# Pairing a Helical Minibinder with a Greasy, Basic Surface on Ribonuclease P Protein

## The chemical problem

The target is the ribonuclease P protein component from Sphingobacteriaceae, the protein partner of an RNA-based enzyme that trims precursor tRNAs. Its site poses two demands at once. A strand carrying F26, L27 and L28, followed by Y29, offers a greasy surface, while R32, K55, R56, K102, K112, K113 and K120 surround it with positive charge. A binder must cover the first and answer the second.

Every structure and every effect on binding described here is computed; nothing has been measured.

Target sequence: MNTFHKEERLCSRKYLDLLFKNGSSFLLYPFRISYLFVPEAAAFPAQIVINVAKKRYKRAVDRNLLKRRTREVYRLHKQEFLYQHLAQPDRQLLLAVQFVGKQKYAFPFLEKKLCAALKKLTTSLEDVQGS

The starting design is a 91-residue minibinder that uses two of its helices, 1 and 4. In the model, its L16 and L20 cover target L27, M76 sits against F26, and the acids E12, E19, D24, E79 and D87 pair with basic target residues.

Starting binder sequence: MTREEKRAKIEEMIDLNAELMKADGHSEELVEKLARIVTRIGEAFLDNPDNFDPAAAARSGRVSGVSARQQKIIRMNTEGFAEQLKDLRDQ

A model of the two together, with the target as the first chain:
């Protein structure tokens, strides 16, 4: 069973400001991924915000559709592609996923690309542990 | 898709990368270094779209005169660009 609790949602203005000021980011089209670890003891290893730019999608129905699809992909795949690779109780990952695509891509494409983006992120984090 | 259509899409991909790097507040020098790398990779892809390996090219890319953090930013974005080229090949 795949869940998505409110505590997994990044809503804190303080943490959002910190993420976008001090975080790292990369593009894996159609997603821009921004991330930052914070010293937080929490029930979940990450908090996420999902955005779609008004600049690219002026209709709210389109932005909500893309957010809903992206959130569903995350809900289904976060354990395998993110959580099981995040180590520890004394820190939490802040994650922003911004859809920057030029089309209203269907679920299978969004699934492929978001899973690839999460895998790229976790592989990048694991590389510092190698000796 | 024609070679010119692929070129146009690759140019859009490069422009988007630069736009997002600037929005993140990165220096003009770092933005130009990334743009140079992905342009070279995009040109190599156009020259041999069936056999060129963009992931290998992205992994082997080297950048001088940058911090370790900036090197990681370049690598992550270049590897993301390589994934986009693979998607373009499959169309």
């Amino acid at each position: 069973m795949n869940t998505f609790h409110k505590e997994e949602r990044l809503c804190s203005r303080k943490y959002l400001d910190l993420l976008f000021k001090n975080g790292s980011s990369f593009l894996l089209y159609p997603f821009r991924i921004s991330y930052l670890f914070v010293p937080e003891a929490a029930a979940f290893p990450a908090q996420i915000v999902i955005n779609v730019a008004k600049k690219r999608y002026k209709r709210a129905v389109d932005r909500n559709l893309l957010k809903r699809r992206t959130r569903e992909v995350y809900r289904l795949h976060k354990q395998e592609f993110l959580y099981q690779h995040l180590a520890q109780p004394d820190r939490q990952l802040l994650l922003a996923v911004q859809f920057v695509g030029k089309q209203k891509y269907a679920f299978p494409f969004l699934e492929k690309k978001l899973c690839a983006a999460l895998k790229k992120l976790t592989t990048s984090l694991e590389d510092v542990q190698g000796s | 898709m024609t070679r010119e259509e692929k070129r146009a899409k690759i140019e859009e991909m490069i422009d988007l990368n630069a736009e997002l790097m600037k929005a993140d507040g990165h220096s003009e020098e770092l933005v130009e270094k990334l743009a140079r790398i992905v342009t070279r990779i995009g040109e190599a892809f156009l020259d041999n779209p069936d056999n060129f390996d963009p992931a290998a090219a992205a992994r082997s890319g080297r950048v001088s005169g940058v911090s370790a953090r900036q090197q990681k930013i370049i690598r992550m974005n270049t590897e993301g660009f390589a994934e986009q080229l693979k998607d373009l090949r499959d169309q």

Each step below makes one swap in the best design so far.

## Step 1: L to F at position 20

Predicted binding is essentially unchanged, so L20 stays. This helix 1 residue lies against target L27 and R32. F20 keeps both contacts and adds V100, but the modelled hydrogen bonds from D24 to S25 and from K72 to S124 disappear. Those losses may offset the extra greasy contact.

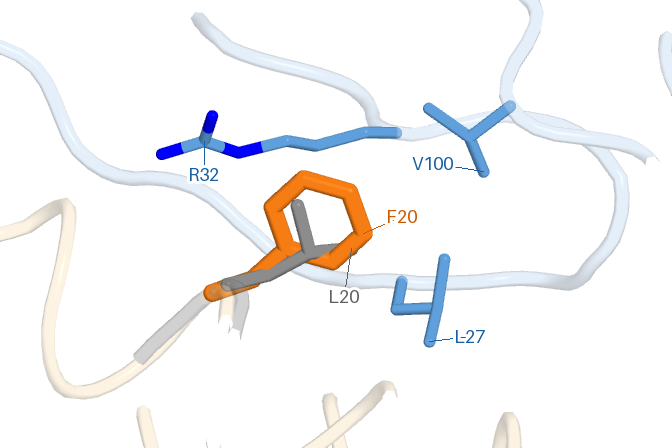
Close-up of L to F at binder position 20, with the old side chain in gray, the new one in orange and target residues L27, R32 and V100 in blue. These views use one predicted model apiece and draw its polar contacts as dashes; some don't hold up in repeat predictions, and the text doesn't count them.

## Step 2: D to I at position 87

This swap is expected to hurt binding, and D87 is retained. On helix 4, D87 forms salt bridges with target K112 and K113. I87 has no charge to offer them and keeps only a marginal contact with K113. A few new contacts appear elsewhere, but the lost charge pairing probably matters more.

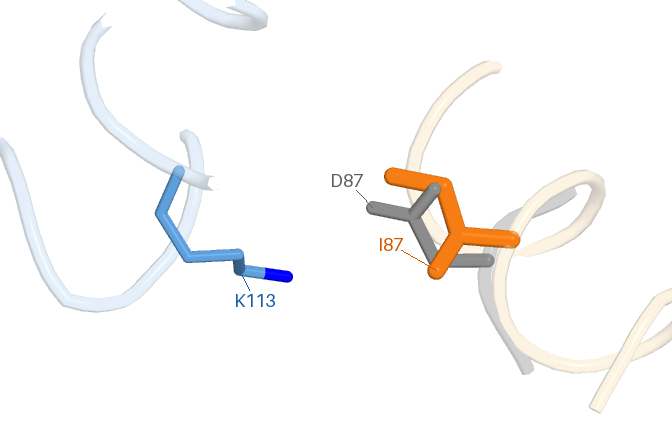
Close-up of D to I at binder position 87, with target residue K113 and the old binder laid onto the new pose.

## Step 3: Q to D at position 84

The design is now more likely to bind, by the model, and D84 is carried forward. Q84, on helix 4, only touches target Y29. D84 lies against L28 and Y29, hydrogen-bonds to the backbone of Y29 and forms a salt bridge with K113. A negative charge beside that lysine is a plausible reason for the gain.

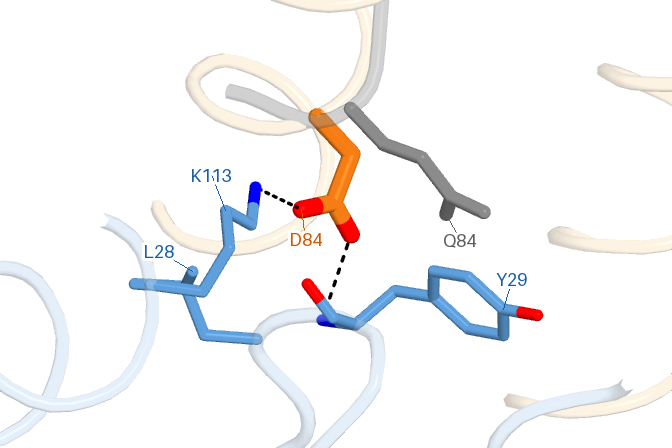
Close-up of Q to D at binder position 84, with target residues L28, Y29 and K113.

## Step 4: E to Q at position 12

The model sees no real difference, and the best design so far keeps E12. That helix 1 residue forms a salt bridge with target K102. Q12 is neutral and holds no lasting contact with the target, yet predicted binding does not fall. The E12–K102 pair therefore seems to contribute little here.

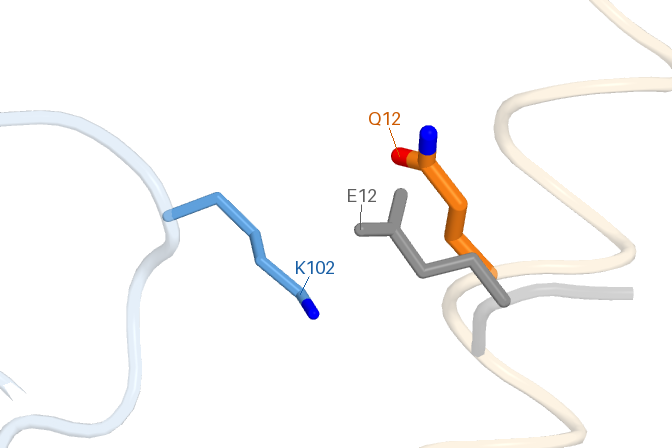
Close-up of E to Q at binder position 12, with target residue K102.

## Step 5: N to F at position 77

Here the swap is predicted to destabilize the complex severely, and N77 remains. From helix 4, N77 hydrogen-bonds to the backbone of target S25 and L27 while resting against F26. The F77 variant has no reliable modelled placement, so its contacts cannot be read. F is bulkier and its side chain cannot form hydrogen bonds of this kind, a likely source of the trouble.

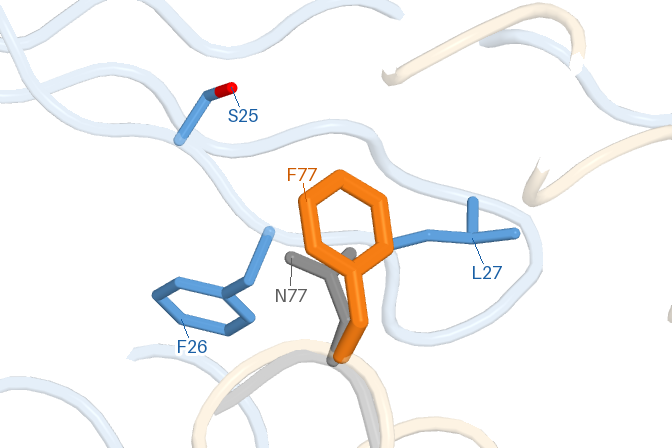
Close-up of N to F at binder position 77, laid onto the earlier design's pose, with target residues S25, F26 and L27.

## Step 6: L to M at position 16

Binding is predicted to be impaired, so L16 stays in place. In helix 1, L16 covers target L27, Y29 and V100, and M16 reaches the same three. The one recorded loss is next door, where L20 no longer touches V100. These contacts do not fully explain the drop.

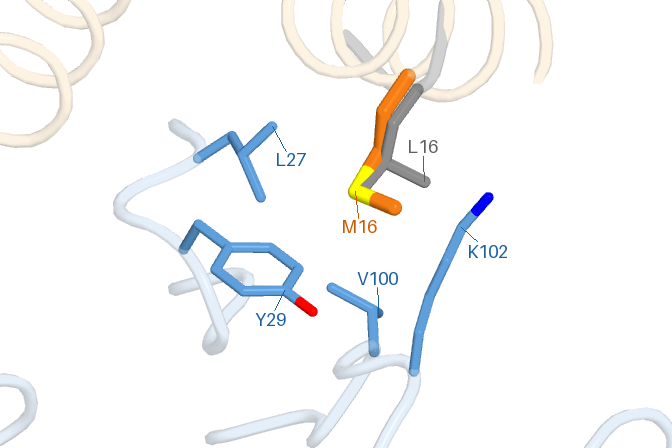
Close-up of L to M at binder position 16, with target residues L27, Y29, V100 and K102.

## Step 7: E to Y at position 19

By the model, the variant is much less likely to bind, and E19 is kept. E19 sits on helix 1 and forms a salt bridge with target K55. Y19 carries no negative charge and makes no lasting contact with the target. Losing the acid on this basic edge probably accounts for part of the damage.

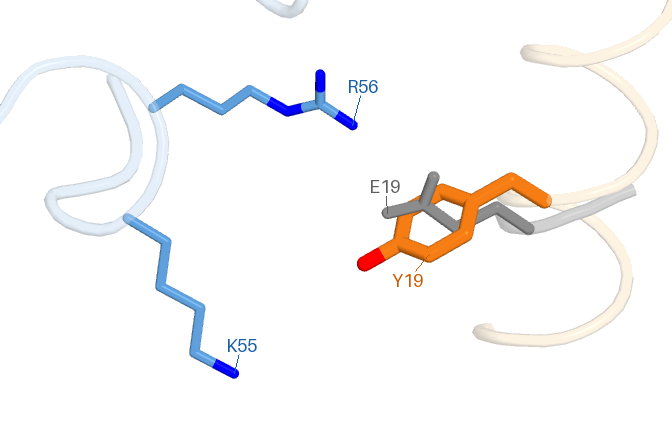
Close-up of E to Y at binder position 19, with target residues K55 and R56.

## Step 8: E to D at position 83

Predicted binding is reduced, and the best design so far still carries E83. This helix 4 residue lies against target L28. D83 has the same charge, a shorter side chain and the same listed contact, so the contacts offer no clear reason for the loss.

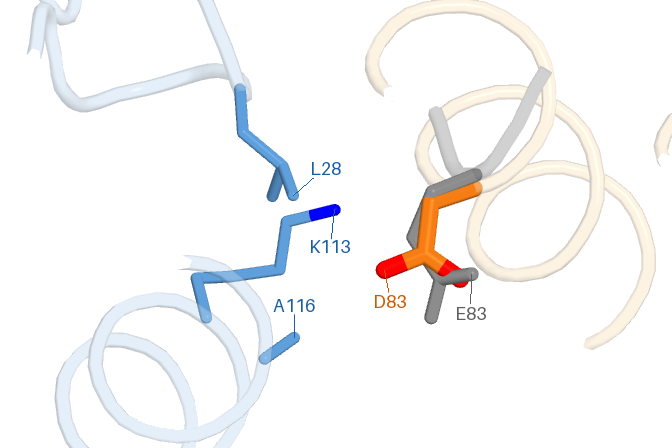
Close-up of E to D at binder position 83, with target residues L28, K113 and A116.

## Step 9: D to R at position 87

The model expects this swap to hurt badly, and D87 is not replaced. D87 pairs with target K112 and K113; R87 would set a third positive charge beside them. No dependable pose emerges for the variant. Repulsion between like charges is the simplest inference, in line with the smaller predicted loss for neutral I87.

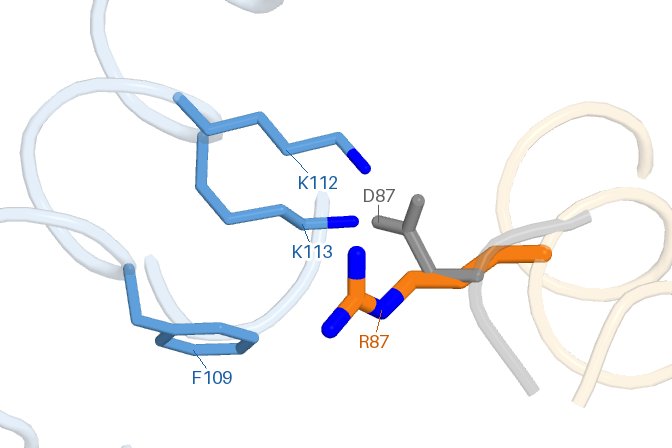
Close-up of D to R at binder position 87, with target residues F109, K112 and K113.

## Step 10: D to L at position 84

This swap leaves predicted binding about where it was, and D84 remains in the design. D84 has a salt bridge with target K113, a hydrogen bond to the backbone of Y29 and contact with L28. L84 keeps none of these steadily. Elsewhere, M13 now meets Y29 and R69 gains contacts with K21 and N22, while L20, D24 and D87 each lose one. The gains may balance the losses, but the contacts alone do not settle it.

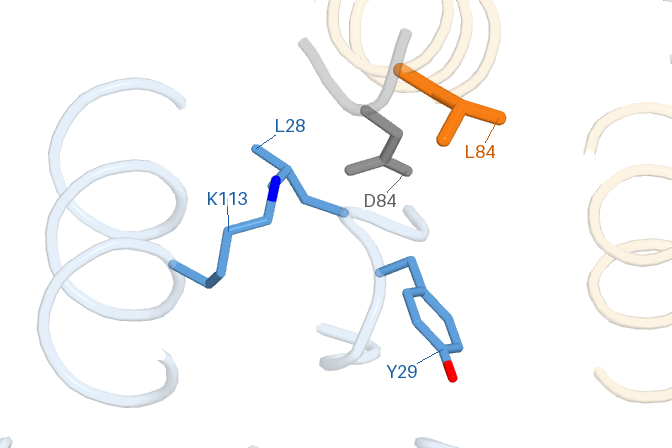
Close-up of D to L at binder position 84, with target residues L28, Y29 and K113.

## Step 11: E to K at position 83

The complex is predicted to be strongly destabilized, so E83 holds its place. E83 touches target L28 in a region that also contains K113. K83 reverses the charge, and the model finds no trustworthy placement for the variant. Adding positive charge to an already basic neighborhood is a likely problem.

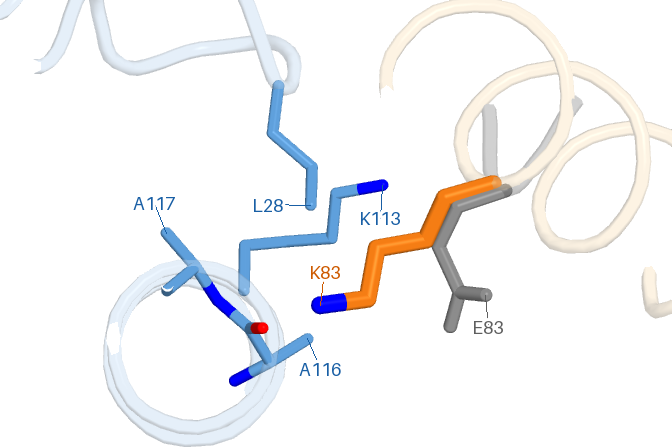
Close-up of E to K at binder position 83, laid onto the earlier design's pose, with target residues L28, K113, A116 and A117.

## Step 12: M to L at position 76

No meaningful change is predicted, and M76 is retained. On helix 4, M76 lies against target F26, K120 and S124. L76 keeps F26 and K120 and exchanges S124 for Y35. Both side chains are large and greasy, which fits the similar result.

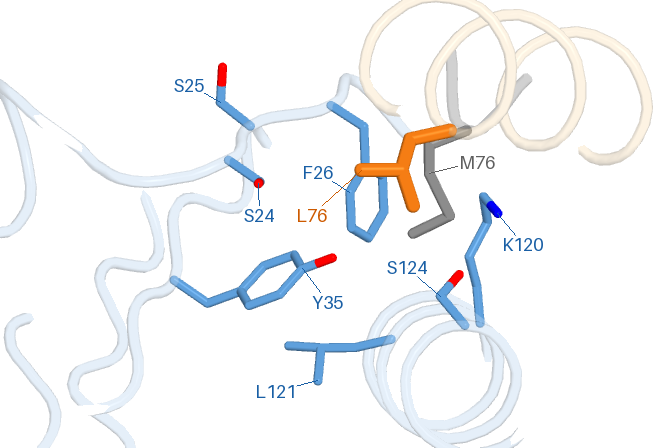
Close-up of M to L at binder position 76, with target residues S24, S25, F26, Y35, K120, L121 and S124.

## Step 13: M to A at position 76

Predicted binding is greatly reduced, and M76 stays. Where M76 covers F26, K120 and S124 on the target, A76 offers only a small methyl group. The modelled pose is no longer reliable. Since L76 is tolerated, the loss of greasy bulk is the natural suspect.

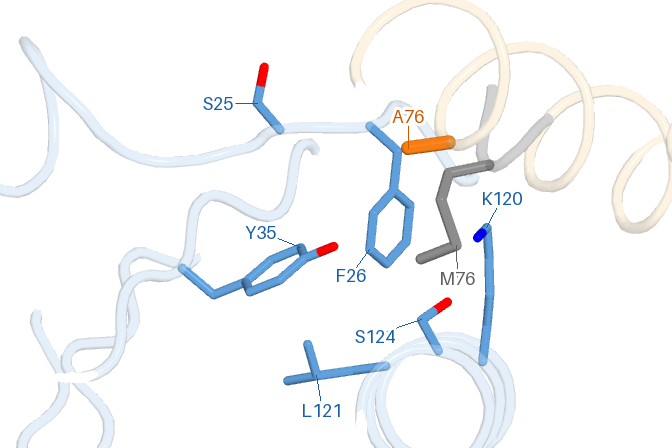
Close-up of M to A at binder position 76, with target residues S25, F26, Y35, K120, L121 and S124.

## Step 14: D to E at position 87

Even this conservative swap is predicted to impair binding, and D87 is kept. D87 forms salt bridges with both K112 and K113 of the target. The longer E87 touches both lysines but retains a salt bridge only with K112. The lost pairing with K113 may explain the decline.

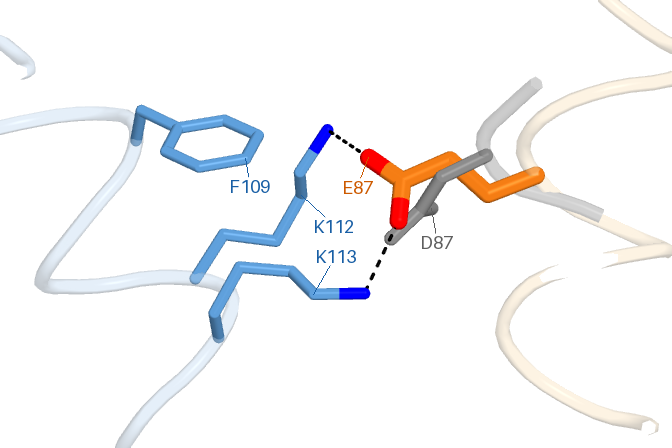
Close-up of D to E at binder position 87, with target residues F109, K112 and K113.

## Step 15: L to F at position 20, now alongside D84

Retried in the design that carries D84, the swap is expected to help, and F20 becomes part of the best design so far. L20 and F20 both lie against target L27, R32 and V100. Nearby, K9 gains contact with Y29 and hydrogen bonds to Y29 and Y105, while L16, R69 and N77 each lose a contact. The larger aromatic ring may fill the greasy surface better, though its benefit appears to depend on the rest of the design.

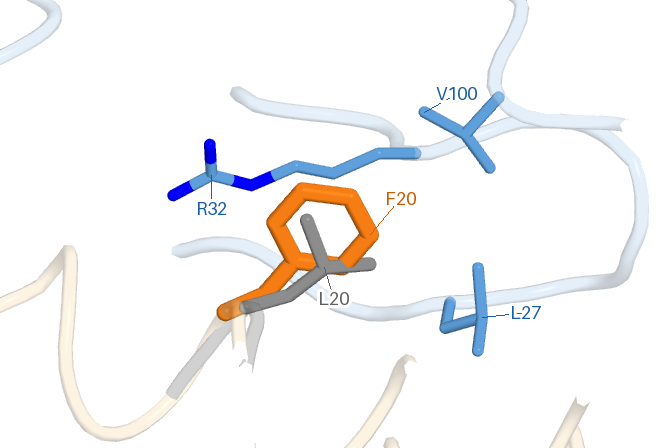
Close-up of L to F at binder position 20, with target residues L27, R32 and V100.

## Step 16: E to S at position 83

The swap neither helps nor hurts noticeably in the model, and E83 remains. E83 rests on target L28; the small, neutral S83 makes only faint contact with L28 and K113. A negative charge at this position therefore does not seem essential.

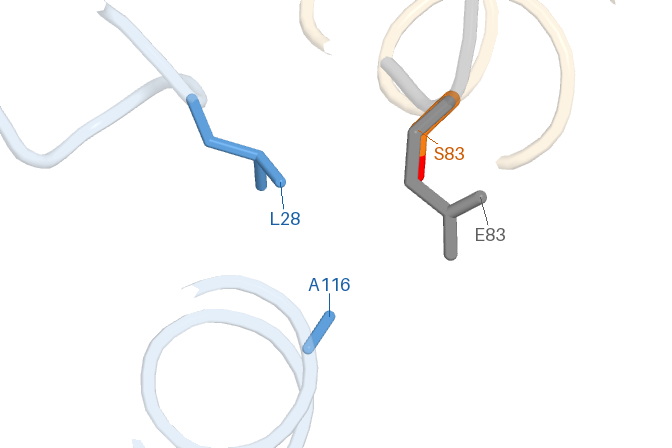
Close-up of E to S at binder position 83, with target residues L28 and A116.

## Step 17: D to F at position 84

Predicted binding holds level, and D84 is not replaced. F84 loses the contacts D84 makes with target L28, Y29 and K113, and K9 lets go of Y29 and Y105. In return, E12 pairs with K102, L16 touches L27 and K72 touches S124. These shifts may compensate, though the contacts do not prove it.

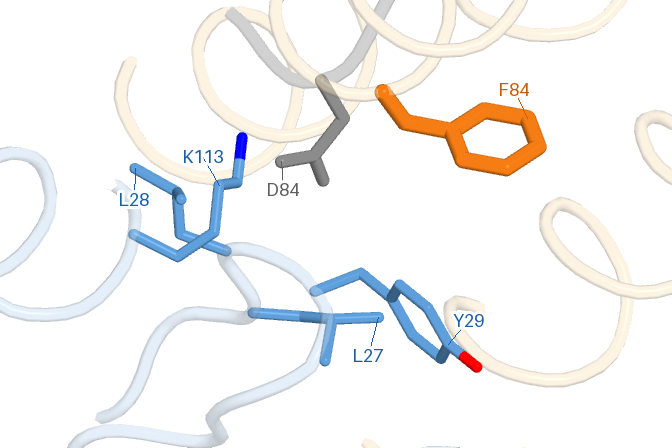
Close-up of D to F at binder position 84, with target residues L27, L28, Y29 and K113.

## The final design

The overall best is the starting design with two swaps, Q to D at position 84 and L to F at position 20. It is predicted to bind far better than the start, with a confidently modelled interface.

Final binder sequence: MTREEKRAKIEEMIDLNAEFMKADGHSEELVEKLARIVTRIGEAFLDNPDNFDPAAAARSGRVSGVSARQQKIIRMNTEGFAEDLKDLRDQ

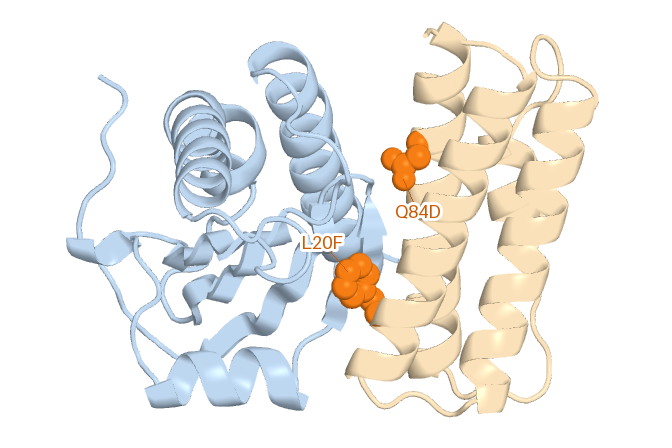
The whole final complex, with the target in pale blue, the binder in pale orange and the side chains that differ from the start as orange spheres.

## What this target wants from a binder

The predictions favor a greasy core framed by well-placed acids. Against target L27, R32 and V100, position 20 favors F, but only in the design with D84; in the starting design, L and F rank alike. Position 16 favors L over M. Position 76 needs a large greasy side chain against F26: M and L serve equally, while A fails.

Among the charged positions, 87 is the most exacting. D, facing K112 and K113, is favored over E, I and especially R. E19 is also favored, near K55 and R56, with Y a poor substitute. E12 looks dispensable, at least as far as Q tests it.

Position 84 calls for more caution. D improves on Q, yet L and F match D, so the salt bridge with K113 cannot be called essential. At position 83, E and S are comparable, D is worse and K is much worse. N77 suits the backbone of the target strand, and F there is strongly disfavored.

What to avoid, then, is positive charge facing K112 and K113, a side chain too small to cover F26, and a bulky ring in place of N77.